The target was glutamate formimidoyltransferase, possibly a single domain of it: MPLVAYNVNLSTNNLQIATDIAKKVRYISGGFRFVKALGIELEDRGIVQVSMNLTDYSKTSIYRVFETIKMEAERYGVQVVGSEIVGLVPLKAIVDTADYYLRLENFSIDQVLETRI

The starting binder was a nanobody, numbered sequentially along its chain, as is the target: QVQLVESGGGLVRPGGSLRLSCAASGSTFGIKFMGWYRQAPGKQRELVARIDNSGSAKYADSVKGRFTISRDNAKNAVYLQMNSLKPEDTAVYYCNARDPFDDDKDYWGQGTQVTVSS

Folding the sequences together gives this model.
């Protein structure tokens, strides 16, 4: 199963906030089974980040982790200012995210034009 | 297992420049941090520069403004551009890669000598 490296950037410079949120989403602290996470500082930007490895995107979707982090950040009055997928990502991981947010009915990856050419 | 291959060391005059390169191979997908440490004779190994997979860099105070670290996540490579070199920069430079999720493992290259003299 391809690993998805995924980072979420927060509107604070308080590393403890990112660390506390990382504990909510990572498996070893009671979060998602297929998530490893830690808080890190982005010193050149003056903000903090929840840095993650998603070890099975088919079971723990990117959007579920993203929404949980956003929800947890709200408790601190902190906004998600952006996120990034590091390196390559499986097409299905992106399609599942689009499917979710667009609330598509009966959608299949086979409807993605590039899968048929 | 991650293997690190370094290049670019050598002898240079004060004020000169060198570019160090390090490529990682093997099971590289979990690597969050890459960087350079150096060790001069009789001294402990010290951090020179570190860069995370978002491109955020940290530098030792002694090299700020003179050294630039960069990273290519697609190639799993890290580079150190060293400008305005001083005799004090003479050391063995070690490439480092770190996976904080796998028992906080560190991986080290064999080192490349940088000598600033004359």
């Amino acid at each position: 199963m391809p690993l998805v490296a995924y980072n979420v950037n927060l509107s604070t410079n308080n590393l403890q906030i990112a660390t506390d949120i990382a504990k909510k989403v990572r498996y070893i602290s009671g979060g998602f089974r297929f998530v490893k996470a830690l808080g890190i500082e982005l010193e050149d930007r003056g903000i903090v980040q929840v840095s993650m490895n998603l070890t099975d995107y088919s079971k723990t979707s990117i959007y579920r982790v993203f929404e949980t982090i956003k929800m947890e950040a709200e408790r601190y009055g902190v906004q998600v200012v952006g996120s990034e997928i590091v390196g390559l990502v499986p097409l299905k991981a992106i399609v599942d995210t689009a499917d979710y947010y667009l609330r598509l009915e009966n959608f299949s990856i086979d409807q993605v034009l590039e899968t048929r050419i | 297992q991650v293997q690190l291959v370094e290049s670019g060391g050598g002898l240079v005059r004060p004020g000169g420049s060198l570019r160090l390169s390090c490529a990682a191979s093997g099971s590289t997908f979990g690597i969050k941090f890459m960087g350079w440490y150096r060790q001069a004779p009789g001294k402990q190994r010290e951090l020179v520069a570190r860069i995370d997979n978002s491109g955020s860099a940290k530098y030792a105070d002694s090299v700020k403004g003179r050294f630039t670290i960069s990273r290519d996540n697609a190639k799993n490579a890290v580079y150190l551009q060293m400008n305005s070199l001083k005799p004090e920069d003479t050391a063995v430079y070690y490439c480092n890669a770190r996976d904080p999720f796998d028992d906080d493992k560190d991986y080290w290259g064999q080192g490349t000598q940088v000598t600033v003299s004359s």

None of these binders was made or assayed, and all structures and effects on binding are computed predictions.

Round 1 made the binder replacements F33→N/F101→P, which were predicted to impair binding severely. In CDR3, F101 had lain against the target's K36, A37, L38 and N53, while F33 in CDR1 only grazed target I40. The variant could not be placed reliably. Proline cannot cover what a phenyl ring covers, a plausible cause, though the two changes were not separated. The starting design remained the incumbent.

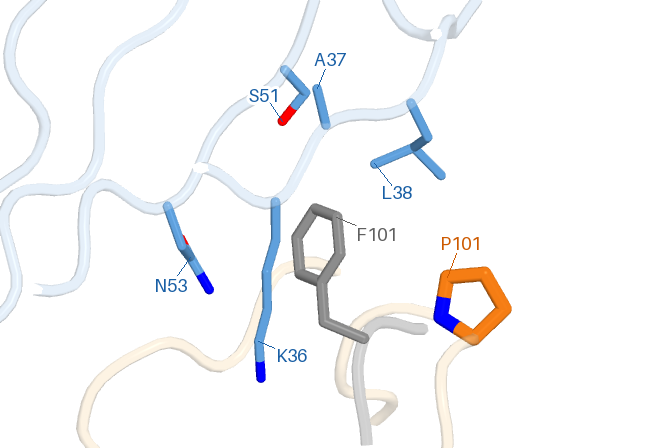
F101→P laid onto the earlier pose near target K36, A37, L38, S51 and N53, with the old side chain gray, the new one orange and target residues blue. These views use one predicted model apiece and draw its polar contacts as dashes; a bond that most other predictions lack is treated as absent in the text.

Round 2 tried K32→E/G55→D, and binding was predicted to weaken sharply. K32 in CDR1 had hydrogen-bonded to target S51, and G55 in CDR2 sat at the edge of target D44. No dependable pose emerged, so both were dropped. An aspartate beside D44 may have been repelled, and glutamate may have suited position 32 poorly.

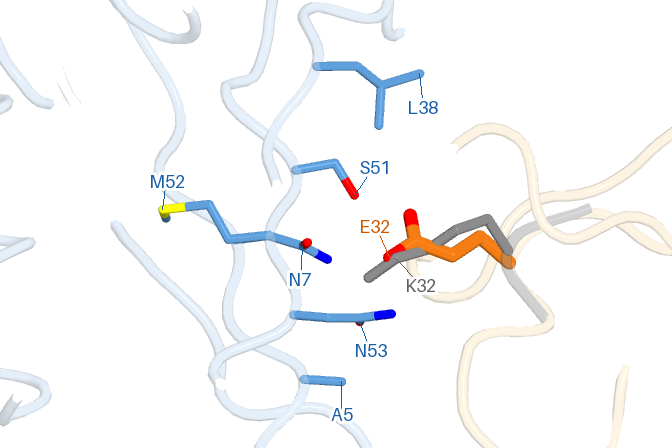
K32→E laid onto the earlier pose, with target L38, S51, M52 and N53.

In round 3, F29→Y/D102→E was predicted to improve binding. The tyrosine in CDR1 rested against target L3, which phenylalanine had only brushed. In CDR3, D102 had lacked a steady partner, whereas E102 formed a salt bridge with target K36, presumably thanks to its extra methylene. Either could have helped, and the pair entered the incumbent.

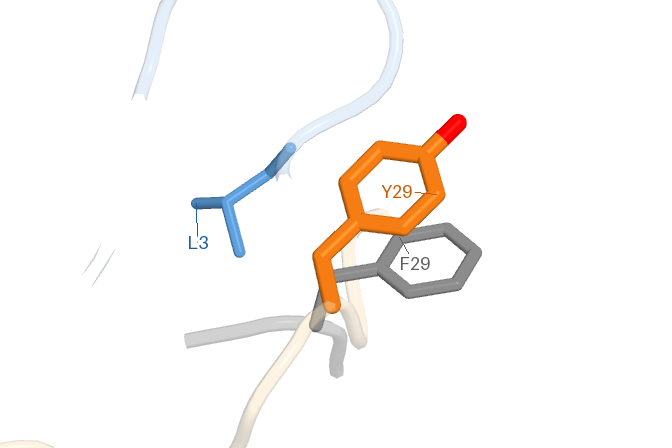
F29→Y beside target L3.

Round 4 brought K32→Q/F101→W, with a large predicted weakening of binding. The incumbent's K32 touched target I40 and hydrogen-bonded to Q49 and S51, while F101 spread over target K36, A37, L38, S51, M52 and N53. The discarded variant had no trustworthy pose. Glutamine may have been too short to keep the lysine's contacts, or tryptophan too large for the phenyl ring's site.

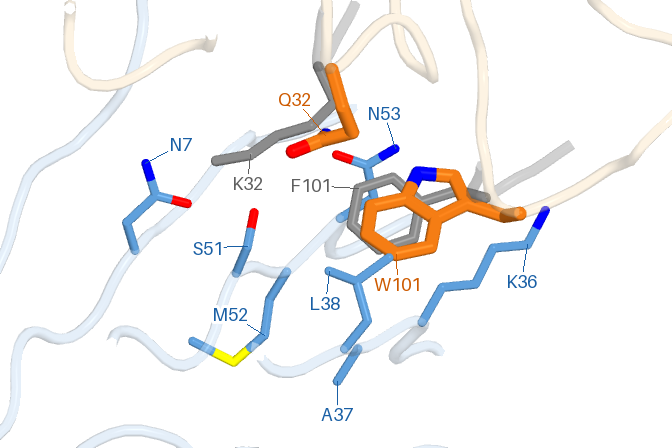
F101→W and K32→Q laid onto the earlier pose, with target K36, L38, S51 and N53.

Y29→S/K32→Y, in round 5, was predicted to impair binding greatly and was set aside. Serine removed the ring that had met target L3, and tyrosine put a rigid ring where lysine had reached target I40, Q49 and S51. Without a reliable pose, the loss could not be assigned to either.

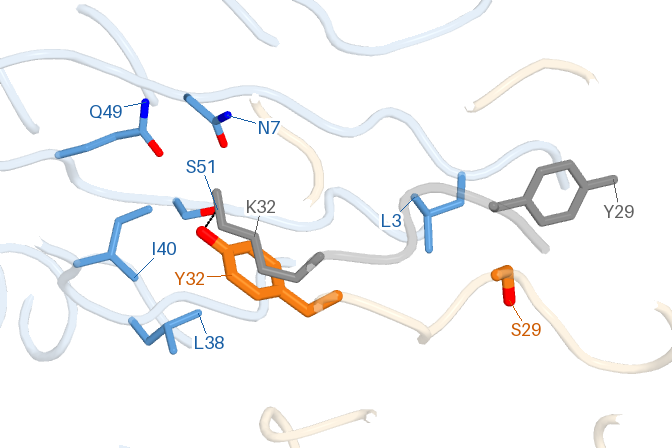
K32→Y and Y29→S with target L3, I40, Q49 and S51.

Round 6 combined K32→Y/F101→M, and binding was again predicted to weaken drastically. Neither was kept, and the binder's placement was uncertain. Methionine is hydrophobic but lacks the flat face F101 had presented around target L38. Since K32→Y had also featured in the previous loss, methionine could not be blamed alone.

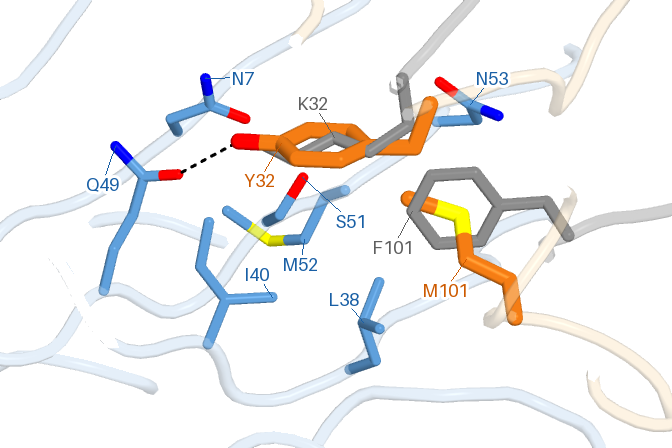
F101→M and K32→Y with target L38, I40, S51 and N53.

For round 7, G30→Y/D99→A was predicted to impair binding heavily. G30 in CDR1 had only skimmed target L3, A5 and N53, and D99 in CDR3 had skimmed that same N53. Such light contacts did not explain why no credible pose was found. Tyrosine may have crowded the interface, or either original residue may have shaped its loop. Both originals stayed.

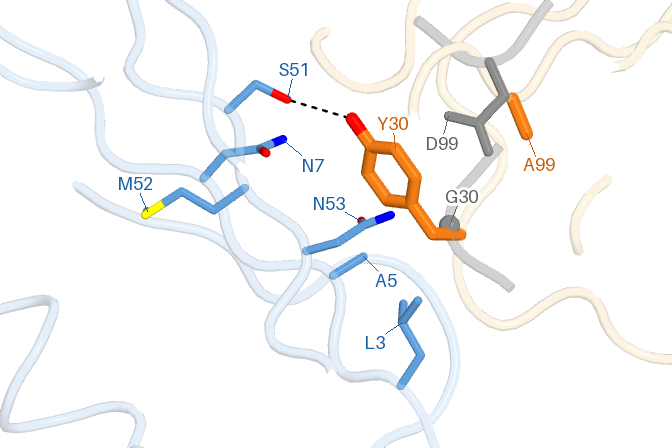
G30→Y and D99→A with target L3, A5 and N53.

Round 8 introduced D52→T/A57→S in CDR2, a pair predicted to strengthen binding. T52 stayed in faint contact with target I40 and L42, and S57 just reached target D44. Elsewhere, the binder's G30 backbone gained a hydrogen bond to target N53, and Y29 moved from target L3 to G87. K32 exchanged its bond to target Q49 for one to the M52 backbone. The direct contacts explained little, but removing a negative charge near the target's acidic E41, E43 and D44 may have helped. This became the incumbent.

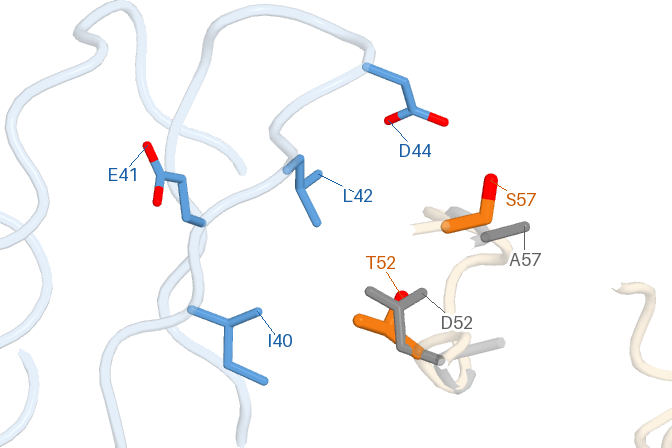
D52→T and A57→S with target I40, E41, L42 and D44.

In round 9, N53→R/S57→N was predicted to weaken binding substantially. The binder's N53 had hydrogen-bonded to target N7 while lying against V86, and arginine kept only the V86 contact. N57 gained a backbone hydrogen bond to target D44, but the bonds from G30 to target N53 and from K32 to target S51 disappeared. The long arginine may have displaced neighboring CDR1. The pair was rejected.

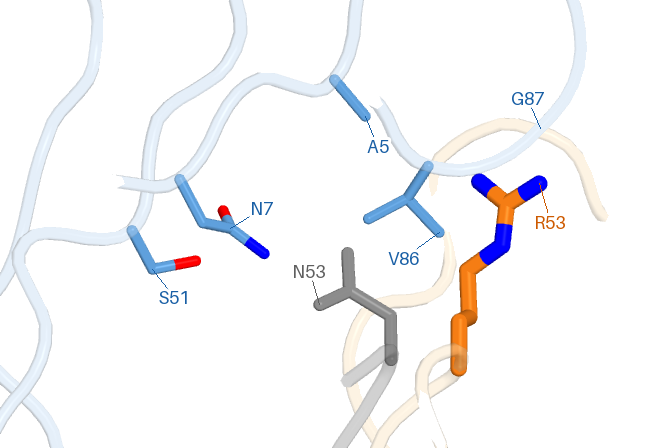
N53→R with target N7, S51, V86 and G87.

Round 10 tested Y29→L/G55→N, which was predicted to leave binding essentially unchanged. Leucine contacted target L3, A5 and V86 in place of tyrosine's V86 and G87, apparently an even trade of nonpolar contacts. N55, like the glycine, hardly reached target D44. The incumbent stood.

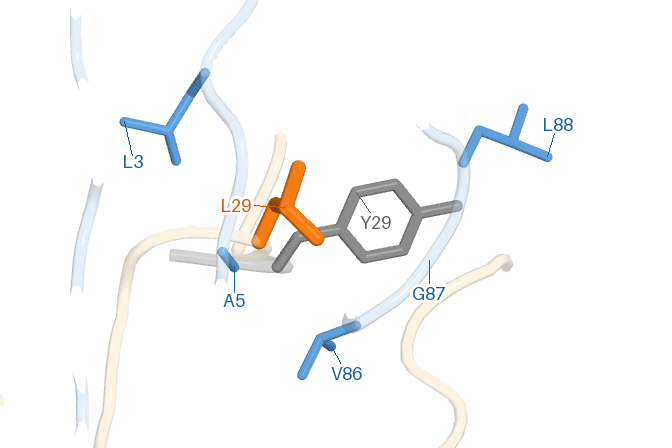
Y29→L with target L3, A5, V86 and G87.

With S56→R/S57→R in round 11, binding was predicted to weaken severely. S56 had nestled against target L42 and hydrogen-bonded to D44, with S57 close by. Arginines might seem suited to this acidic stretch, yet the variant had no dependable pose and was dropped. Their bulk may have outweighed any attraction.

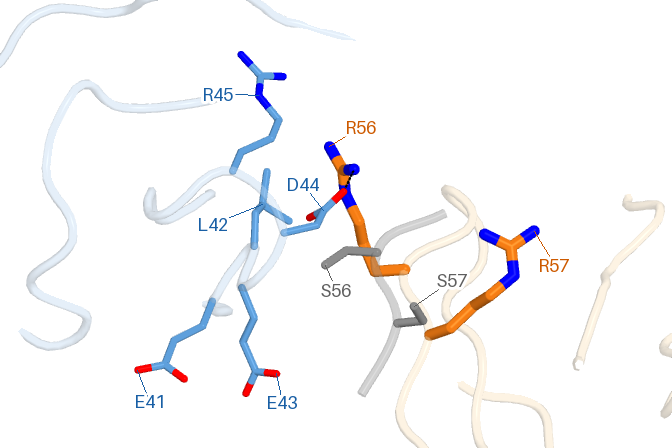
S56→R and S57→R with target L42, E43, D44 and R45.

Round 12 made G30→Q/G55→Y, predicted to impair binding. Q30 reached target V86 but lacked the glycine's backbone hydrogen bond to target N53, and Y55 scarcely met target D44. F101 gained contacts, but the salt bridge from E102 to target K36 was lost. A side chain at position 30 may have nudged the loops out of place. Both glycines were retained.

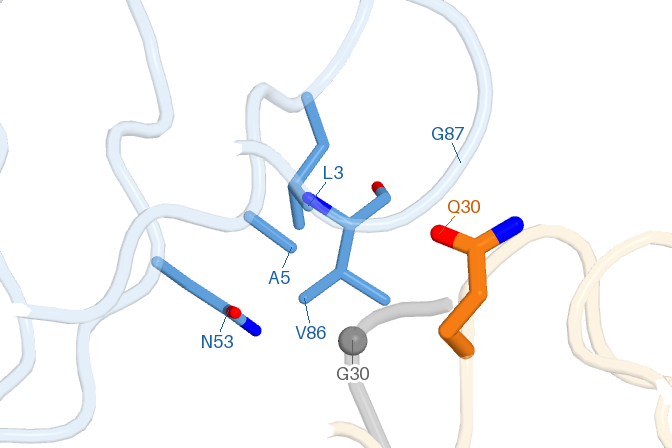
G30→Q with target A5, N53, V86 and G87.

In round 13, K32→I/K58→H was predicted to improve binding. Lysine 32 had hydrogen-bonded to target S51, N53 and the M52 backbone, whereas isoleucine settled against target L38, I40 and S51. A branched hydrophobic side chain plausibly suited that largely nonpolar strand surface, making those bonds dispensable. In CDR2, H58 hydrogen-bonded to target E43, which K58 had only approached. Y29 also gained a hydrogen bond to the target's L88 backbone, while F33 left target I40. Both replacements joined the incumbent, their separate shares unknown.

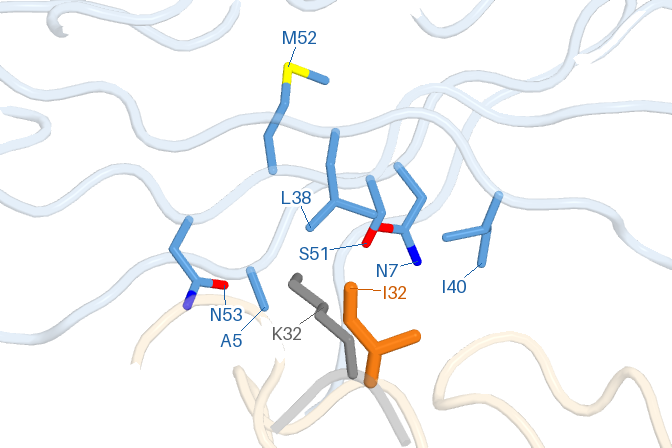
K32→I with target L38, I40, S51 and N53.

Round 14 tried T52→L/S57→Y, with a large predicted impairment of binding. In the incumbent, T52 sat against target I40 and the S57 backbone hydrogen-bonded to target D44. Leucine made only glancing contacts, and tyrosine leaned on D44 without the bond. Y29 also lost target G87 and L88, suggesting that added bulk in CDR2 had disturbed the wider fit. Neither was adopted.

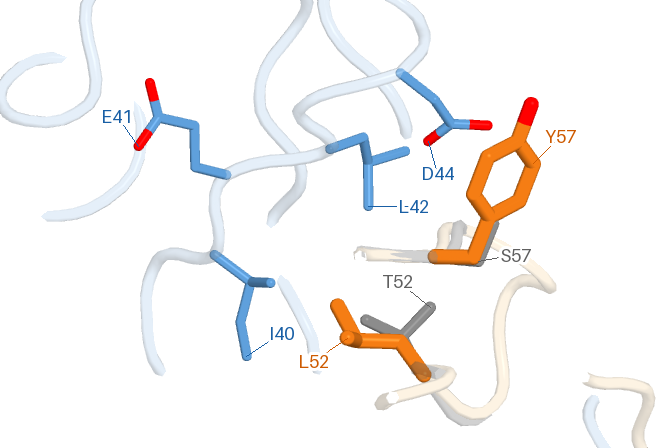
T52→L and S57→Y with target I40, L42 and D44.

S54→Q/S56→W, in round 15, was predicted to weaken binding dramatically. S54 in CDR2 had hydrogen-bonded to target N7, Q49 and E84, and S56 to target D44. No reliable pose was obtained, and the serines stayed. Their short hydroxyl side chains probably fitted where larger groups could not, although the pair was only changed together.

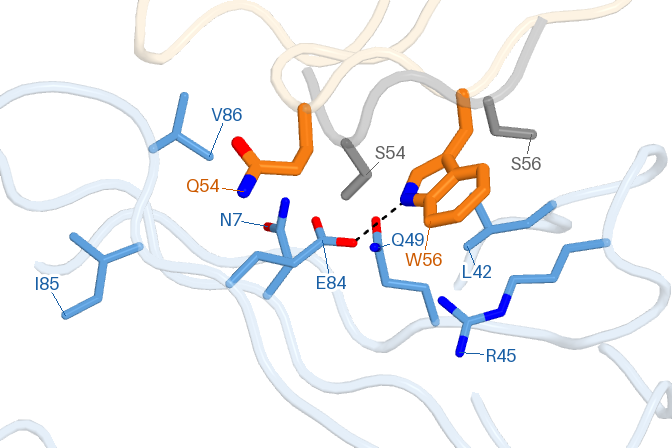
S54→Q and S56→W with target N7, L42, Q49 and E84.

Round 16 paired H58→Y/F101→V and was predicted to impair binding strongly. Y58 touched target E43 without histidine's hydrogen bond. V101 kept target K36 but lost A37, L38, M52 and N53, likely being too short to span them. The binder shifted, pulling Y29 off target G87 and L88, and a new salt bridge from binder R50 to target E43 did not compensate. The incumbent was unchanged.

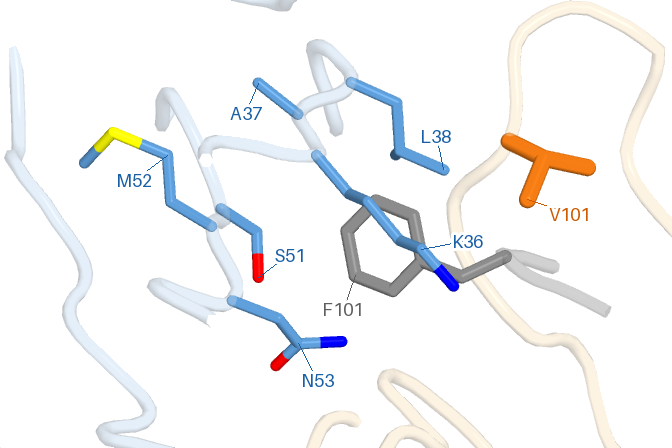
F101→V with target K36, A37, L38, M52 and N53.

In round 17, Y29→F/I32→Q was predicted to weaken binding. Without a hydroxyl, F29 made no hydrogen bond to the target's L88 backbone and lay against L3 and G87 instead. Q32 only brushed target L38, S51 and N53, where isoleucine had sat firmly against L38, I40 and S51. Either loss could have mattered, and neither replacement was kept.

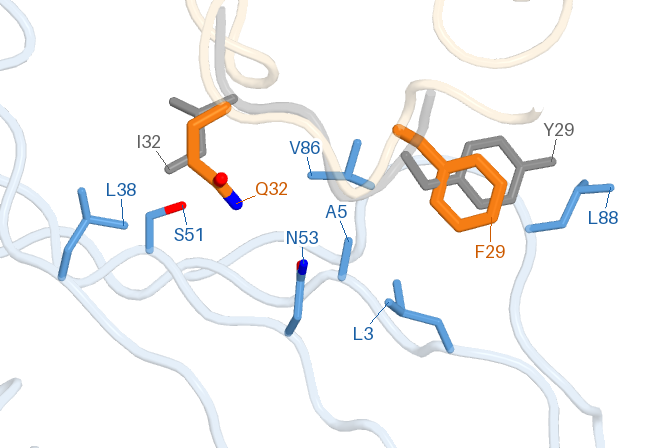
Y29→F and I32→Q with target L3, L38, S51 and L88.

The best design overall came from round 13. It carried F29→Y/K32→I/D52→T/A57→S/K58→H/D102→E, had a confidently modelled interface, and was predicted to bind far more strongly than the start: QVQLVESGGGLVRPGGSLRLSCAASGSTYGIIFMGWYRQAPGKQRELVARITNSGSSHYADSVKGRFTISRDNAKNAVYLQMNSLKPEDTAVYYCNARDPFEDDKDYWGQGTQVTVSS

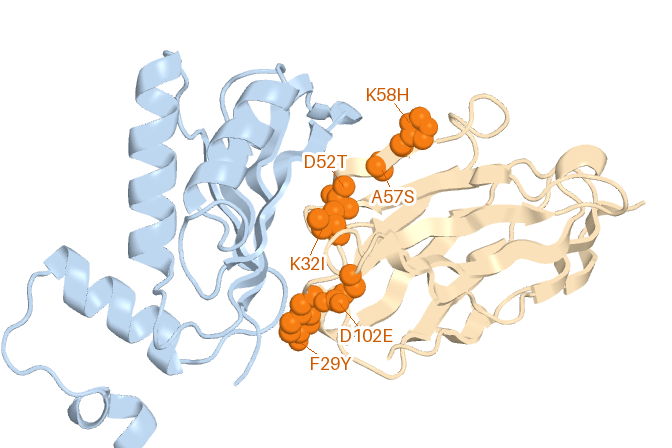
The whole final complex, with the target pale blue, the binder pale orange and side chains that differ from the start as orange spheres.

The predictions favored hydrophobic cover for the target strands around L38 and I40, supplied by binder I32, P100 and F101. Every variant that replaced F101 did much worse, always alongside another change. They also favored short polar residues in CDR2: N53 facing target N7, S54 joining target N7, Q49 and E84, and S56 and S57 beside target D44, with a small, neutral T52 against target I40.

Around the rim, the favored design set Y29 against target V86 to L88, H58 at target E43 and E102 at target K36, and leucine at 29 appeared tolerable in an earlier design. The predictions argued against enlarging G30 or positions 52, 53, 54, 56 and 57 beyond these residues, and against glutamate, glutamine or tyrosine at 32. Because all replacements came in pairs, these preferences remain inferences.